# Nanobody mutations against a Cytophagales DUF721 protein

Target, a DUF721 domain-containing protein from Cytophagales: MYDKEYNKLPSRRTPDPKPIGEALKAFLDAQKWSVKYESNRLKVDWAKIVGEFVAQQTEKVEIRNKKIFIRVAQPTLRYELLMQKTSIIYRVNSHFGKRMIEDVVLL

Starting nanobody (VHH): QVQLQESGGGLVQAGGSLRLSCAASGNISRINSMGWYRQAPGKEREFVAGIRRGETIYADSVKGRFTISRDNAKNTVYLQMNSLKPEDTAVYYCAAYLIGEFPSYWGQGTQVTVSS

Predicted complex (target, then binder):
Amino acid sequence: MYDKEYNKLPSRRTPDPKPIGEALKAFLDAQKWSVKYESNRLKVDWAKIVGEFVAQQTEKVEIRNKKIFIRVAQPTLRYELLMQKTSIIYRVNSHFGKRMIEDVVLL
Amino acid sequence: QVQLQESGGGLVQAGGSLRLSCAASGNISRINSMGWYRQAPGKEREFVAGIRRGETIYADSVKGRFTISRDNAKNTVYLQMNSLKPEDTAVYYCAAYLIGEFPSYWGQGTQVTVSS
Repeated sequence: MYDKEYNKLPSRRTPDPKPIGEALKAFLDAQKWSVKYESNRLKVDWAKIVGEFVAQQTEKVEIRNKKIFIRVAQPTLRYELLMQKTSIIYRVNSHFGKRMIEDVVLL
Repeated sequence: QVQLQESGGGLVQAGGSLRLSCAASGNISRINSMGWYRQAPGKEREFVAGIRRGETIYADSVKGRFTISRDNAKNTVYLQMNSLKPEDTAVYYCAAYLIGEFPSYWGQGTQVTVSS
């Protein structure tokens, strides 16, 4: 998956070299924006990923450290999601077009 | 599409045993996990036991009394129910979970009645 040498924009090669500090800051700012964008997109699109019923029963969803954390109100639904971890991983990653998560944690 | 057929339900005295079976047919190559749920009259459906890639999960109310197992060659899961109690009386449903699909597949259910 993407690591620290990712996200450099090829079109950012200029005649005057940028100071190292500025290039590092731009890289970190782009990563911060990307994380915020993906978190918001996850919340907006959760129903498309898991269906309306599961989405309506979801109290919390977030991605941290390649894991998706999910809390649902109903214990039976929690067990259903636990049994479907592989499908959740597949659908989240397919939705974002990249390997966003590797595991599911039911809170 | 996957079809699930439960069998093995019936009437049993408290303290007795039953073994439920759920045979899967159709597009079974995509089945990732299978499980059992139950629904007593007037109650919501509740999870009983599940099996996913050799890992088993049990509801607290059945731990130590029920055992789920899977025969991959027959695409069949079993629920061995020992030390049955009247509160285990319910319709038992088999569920199958396919990779990438969220409506689970369900059998039509088999009645288990435990008399005191």

The site was helical, comprising target residues between Thr76 and Arg91 together with nearby Ile49, Val50 and Val54. It offered greasy side chains such as Met83 among polar ones such as Gln84, Thr86 and Ser87. The nanobody met it with its framework and all three CDR loops.

All structures and binding effects here were computed, not measured, and may be mistaken. Each design was made from, and compared with, the best one so far, called the template. Numbering is sequential along each chain and follows no antibody scheme. Mutations are always in the nanobody.

## Around target Met83 and Thr86

Gly50Asp/Tyr97Thr was predicted to weaken binding greatly. In the template, CDR2 Gly50 grazed target Met83, and CDR3 Tyr97 lay against target Met83 and Gln84. The design had no reliable pose, but a charge beside methionine and the loss of an aromatic ring were both plausible costs.

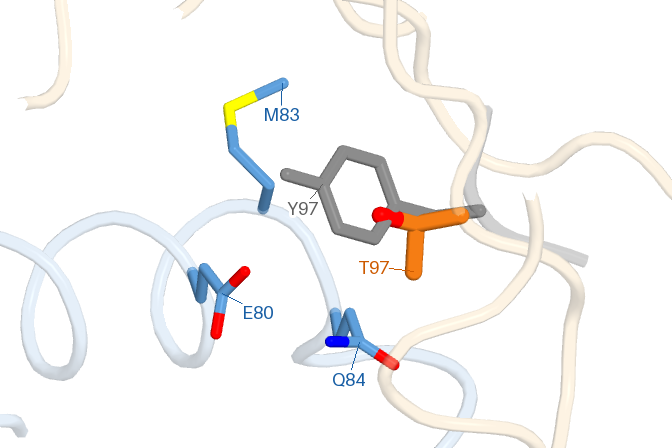
Tyr97Thr overlaid on the template's pose near target Glu80, Met83 and Gln84, with the old side chain gray, the new one orange and target residues blue. Throughout, dashed lines are the polar contacts of just the one model drawn; the text goes by what most predictions agree on, which may be fewer bonds.

Ile51Thr left predicted binding about the same. Both side chains only brushed target Met83, so this CDR2 position probably contributed little directly. The template was kept.

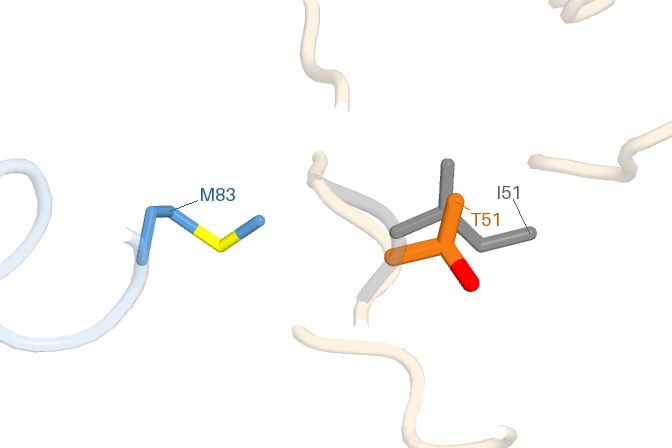
Ile51Thr beside target Met83.

Predicted binding weakened with Arg52Asn/Tyr97Phe. Nanobody Arg52 had rested on target Met83 and Lys85 and hydrogen-bonded to target Thr86. The pair shortened that side chain and removed the hydroxyl of Tyr97, but no dependable pose emerged to show which mattered.

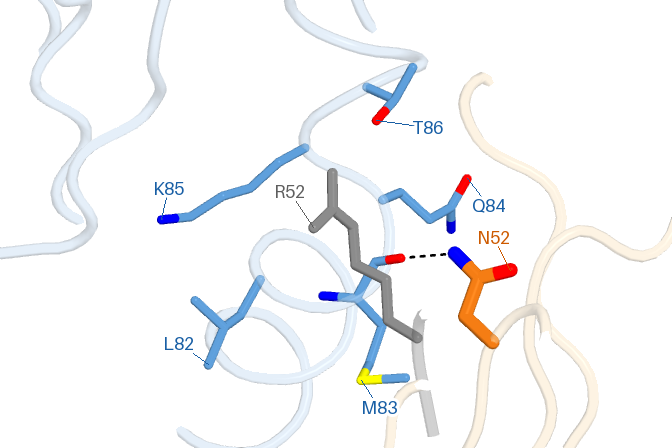
Arg52Asn near target Met83, Lys85 and Thr86.

Asn32Asp/Arg52Val was predicted to strengthen binding and became the template. In CDR1, Asp32 kept the asparagine's packing and hydrogen bond with target Thr86. Val52 retained only the contact with target Met83, and framework Arg45 lost its salt bridge to target Glu80. Valine may have suited the greasy methionine, or less positive charge near target Lys85 may have helped, but neither mutation was tested alone.

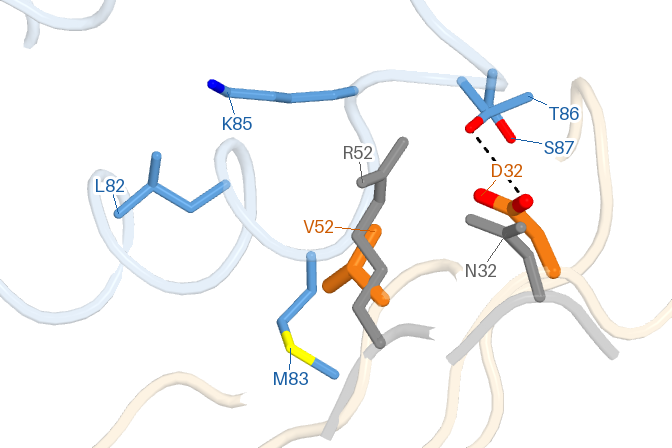
Asn32Asp/Arg52Val with target Met83, Lys85 and Thr86.

Asp32Gly/Tyr97Leu was expected to weaken binding sharply, and its pose was uncertain. Glycine removed the side chain bonded to target Thr86, while leucine replaced the flat ring against target Met83 and Gln84. Either loss could have been responsible.

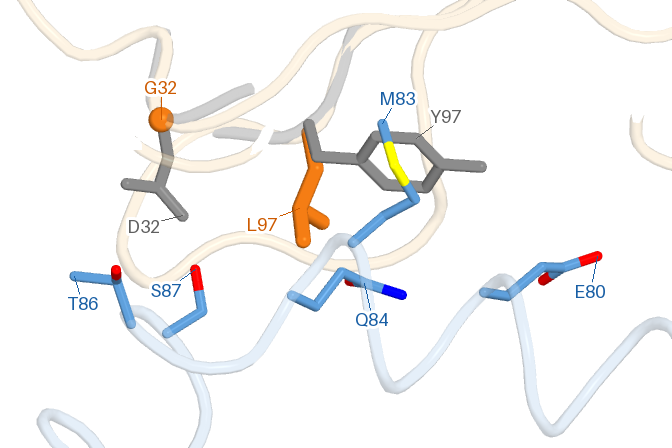
Asp32Gly/Tyr97Leu overlaid on the template's pose near target Met83, Gln84 and Thr86.

## CDR3 and the neighboring loops

Glu101Asp made no appreciable difference to predicted binding and was not kept. The glutamate had skimmed target Gln84, and the shorter acid made similarly faint contact with target Gln84, Ser87 and Arg91. A new hydrogen bond from nanobody Arg53 to target Thr86 brought no evident benefit.

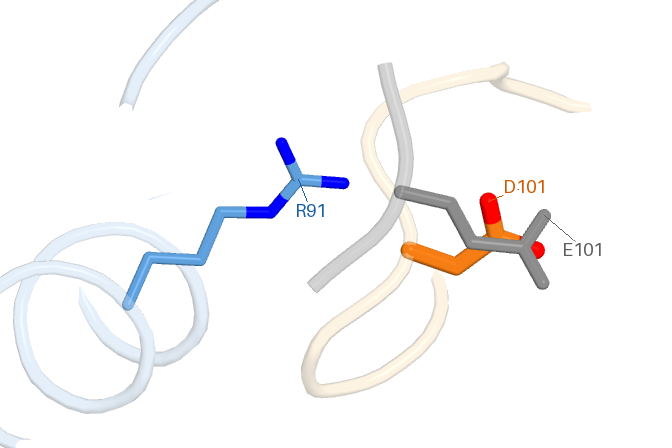
Glu101Asp near target Arg91.

For Gly50Ile/Tyr97Ser, the prediction was much weaker binding, with no trustworthy pose. Isoleucine added bulk where glycine had just reached target Met83, and serine was too small to replace the tyrosine's packing on target Met83 and Gln84. Crowding, a gap or both may have resulted.

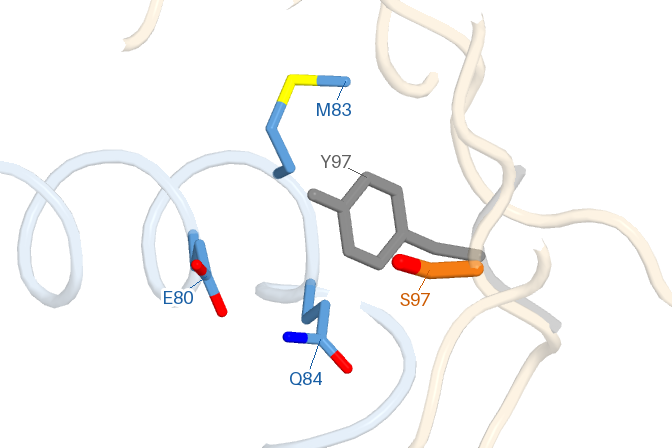
Tyr97Ser overlaid on the template's pose near target Glu80, Met83 and Gln84.

Arg53Ser/Tyr97Phe was predicted to weaken binding. Nanobody residue 53 remained marginal at target Thr86, and Phe97 covered target Met83 and Gln84 as tyrosine had. These contacts did not explain the decline, although both designs carrying Phe97 had now fared worse, hinting that the hydroxyl mattered.

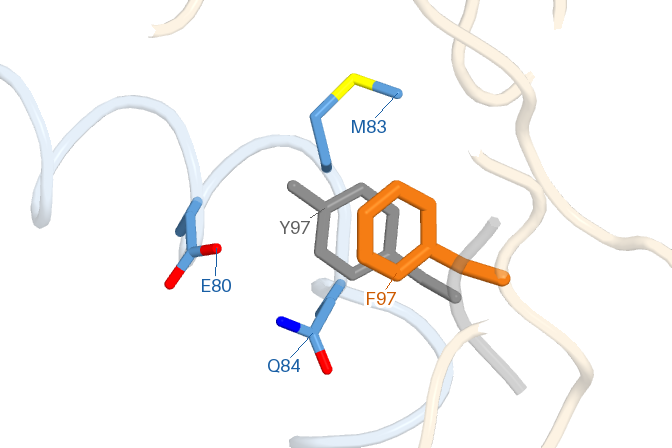
Tyr97Phe against target Glu80, Met83 and Gln84.

Tyr97Thr/Phe102Ile also lowered predicted binding. Thr97 scarcely reached target Met83 and Gln84, where tyrosine had packed. Nanobody Phe102 had lain against target Val50, Gln84 and Arg91; Ile102 kept the packing on Arg91 and made a backbone hydrogen bond to Gln84. Both positions had lost packing, so the cost could not be assigned to either.

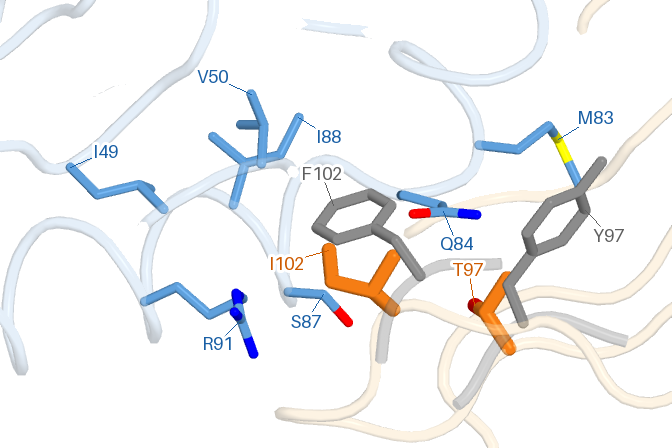
Tyr97Thr/Phe102Ile with target Val50, Met83, Gln84 and Arg91.

## Along target Thr86 to Tyr90

Asp32Tyr on its own was predicted to weaken binding. The ring still lay on target Thr86 but did not reproduce the aspartate's hydrogen bond, and nanobody Ile57 lost its packing on target Leu82. A compact polar residue seemed to fit here better than a bulky aromatic.

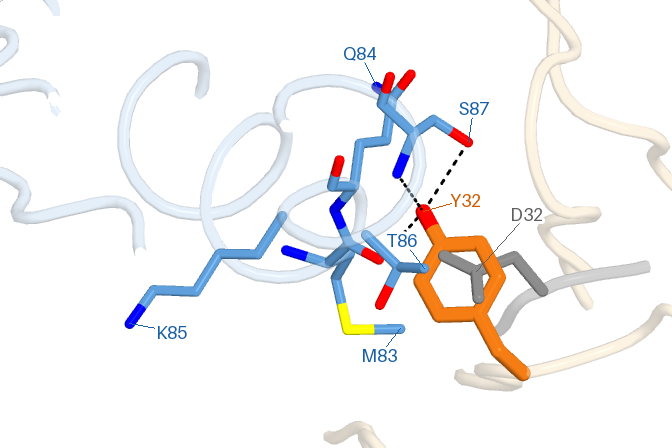
Asp32Tyr beside target Thr86 and its neighbors.

With Ile99Asp, predicted binding fell. The CDR3 isoleucine had lightly touched target Ser87 and Tyr90, whereas the aspartate settled against target Thr86. Closer contact did not help, perhaps because the carboxylate gave up water without gaining a charged partner.

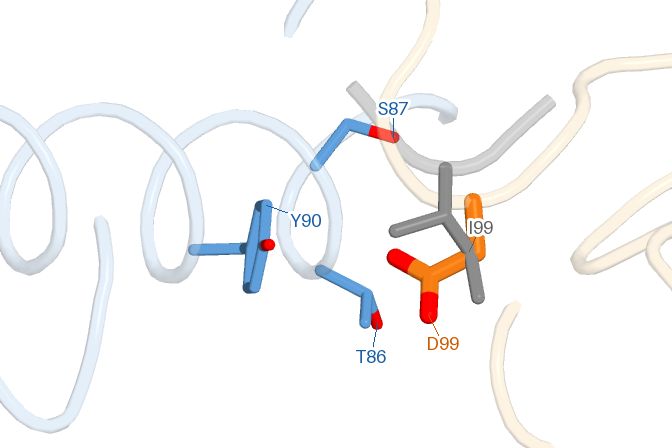
Ile99Asp near target Thr86, Ser87 and Tyr90.

Arg53Lys was roughly neutral for predicted binding, so the template stayed. Lysine preserved the positive charge and the glancing contact with target Thr86. Elsewhere, nanobody Arg45 regained its salt bridge to target Glu80, while nanobody Ile57 stopped packing on target Leu82.

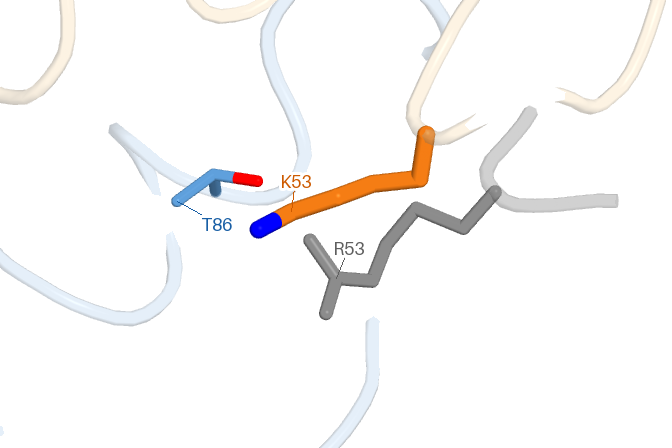
Arg53Lys beside target Thr86.

Gly50Val/Ile99Thr was predicted to weaken binding severely and could not be placed with confidence. Threonine made the light contact with target Ser87 and Tyr90 more polar, and valine added a branched side chain beside target Met83. Every replacement of nanobody Gly50 had accompanied a large decline, suggesting little room there, though each came with a second mutation.

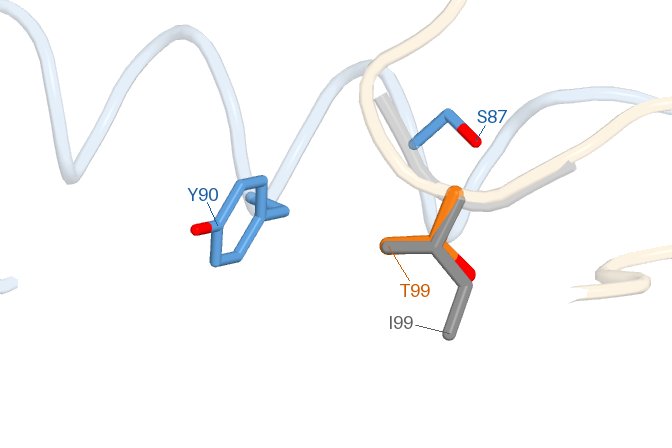
Ile99Thr overlaid on the template's pose near target Ser87 and Tyr90.

## CDR3 and CDR1 from target Met83 to Arg91

Ile99Phe/Pro103Ala strengthened predicted binding and was adopted as the template. Phe99 packed against target Thr86 and Tyr90, going beyond the isoleucine's light touch. Nanobody Pro103 had made no lasting contact, but Ala103 formed a backbone hydrogen bond to target Gln84, possibly through the amide hydrogen that proline lacks. In the framework, Tyr37 gained packing and Arg45 a backbone hydrogen bond with target Thr76, and Arg45 formed its salt bridge to target Glu80. Either mutation, or both, could have driven the gain.

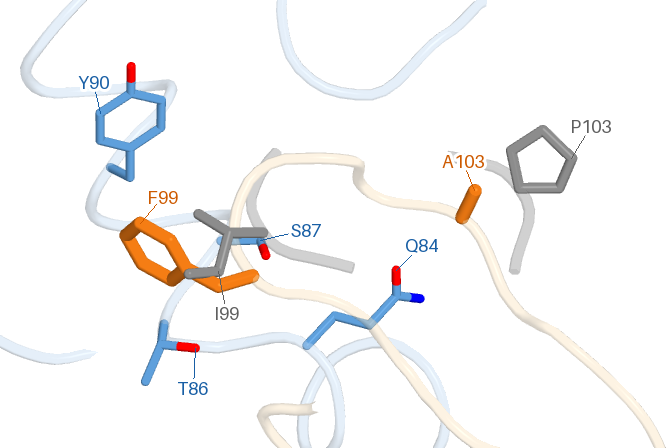
Ile99Phe/Pro103Ala with target Gln84, Thr86, Ser87 and Tyr90.

Phe102Ile, this time alone, was predicted to strengthen binding and gave the next template. Phenylalanine had contacted target Val50, Leu81, Gln84, Ile88 and Arg91. Isoleucine gave up Leu81 and Gln84, kept the rest and added Ser87, while nanobody Ser104 gained a hydrogen bond to target Glu80. The nanobody lost the Asp32 hydrogen bond to target Thr86, a Glu55 salt bridge to target Lys85 and Ile57 packing on target Tyr79. The smaller side chain may have let CDR3 seat better. The earlier decline with Tyr97Thr/Phe102Ile now pointed toward Thr97, although the templates differed.

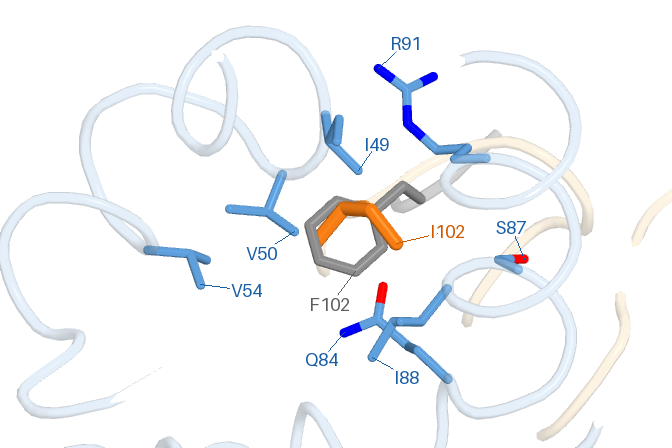
Phe102Ile among target Val50, Gln84, Ser87, Ile88 and Arg91.

Ser33Tyr/Gly100Pro brought a large drop in predicted binding and left no credible pose. Nanobody Ser33 had hydrogen-bonded to the backbone of target Met83, and the backbone of nanobody Gly100 to target Ser87 and Arg91. Tyrosine may have been too large for the first contact, and proline, rigid and without an amide hydrogen, may have disrupted the second.

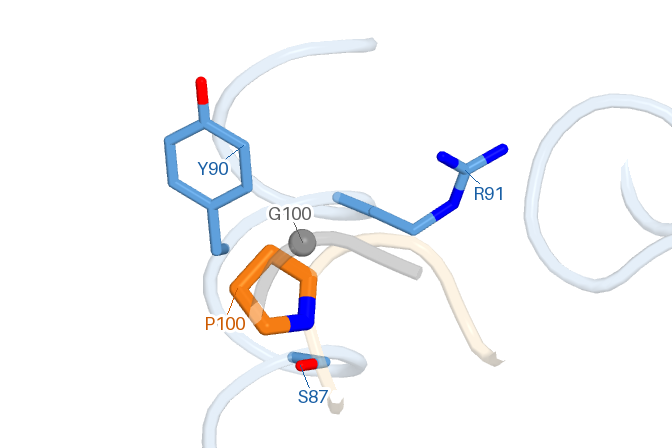
Gly100Pro overlaid on the template's pose near target Ser87, Tyr90 and Arg91.

Ser33Asn/Arg53Ser left predicted binding essentially unchanged and was not carried forward. Asn33 preserved the hydrogen bond to the backbone of target Met83, while Ser53 only grazed target Thr86, where arginine had packed in this template. That tolerance suggested Phe97 had been the costly part of Arg53Ser/Tyr97Phe.

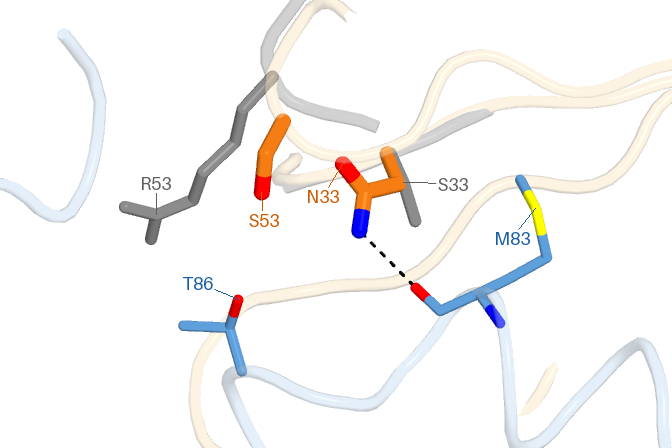
Ser33Asn/Arg53Ser near target Met83 and Thr86, with the template overlaid on the new pose.

## The whole interface

The best design carried Asn32Asp/Arg52Val/Ile99Phe/Phe102Ile/Pro103Ala. It was predicted to bind far more strongly than the starting nanobody, and its interface was modelled with confidence.

Its sequence: QVQLQESGGGLVQAGGSLRLSCAASGNISRIDSMGWYRQAPGKEREFVAGIVRGETIYADSVKGRFTISRDNAKNTVYLQMNSLKPEDTAVYYCAAYLFGEIASYWGQGTQVTVSS

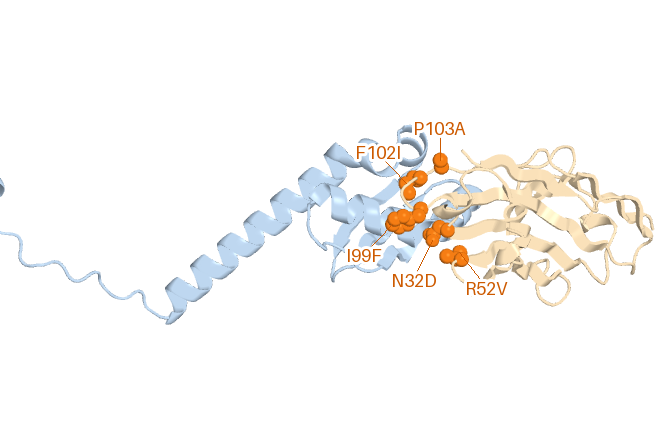
The final complex, with the target pale blue, the nanobody pale orange and side chains that differ from the start as orange spheres.

The predictions favored a largely hydrophobic CDR3 with a backbone free to hydrogen-bond. On the nanobody, that meant tyrosine at 97 over target Met83 and Gln84, an aromatic at 99 against target Thr86, Ser87 and Tyr90, and a branched aliphatic at 102 beside target Val50 and Ile88. The backbones of Leu98, Gly100 and Ala103 bonded to target Ser87, Arg91 and Gln84, and Ser104 reached target Glu80.

Outside CDR3, the favored nanobody had small polar residues at 32 and 33, glycine at 50 and valine at 52 against target Met83. Its Tyr37, Arg45, Phe47 and Ile57, never mutated, covered target Thr76, Tyr79, Glu80 and Leu82. Nanobody positions 51, 53 and 101 tolerated the substitutions made there in otherwise favorable settings.

The clearest things to avoid, by these predictions, were tyrosine at 32 and aspartate at 99. Replacing Tyr97 or Gly50, or introducing Tyr33 or Pro100, also looked unfavorable, though that evidence came only from paired mutations.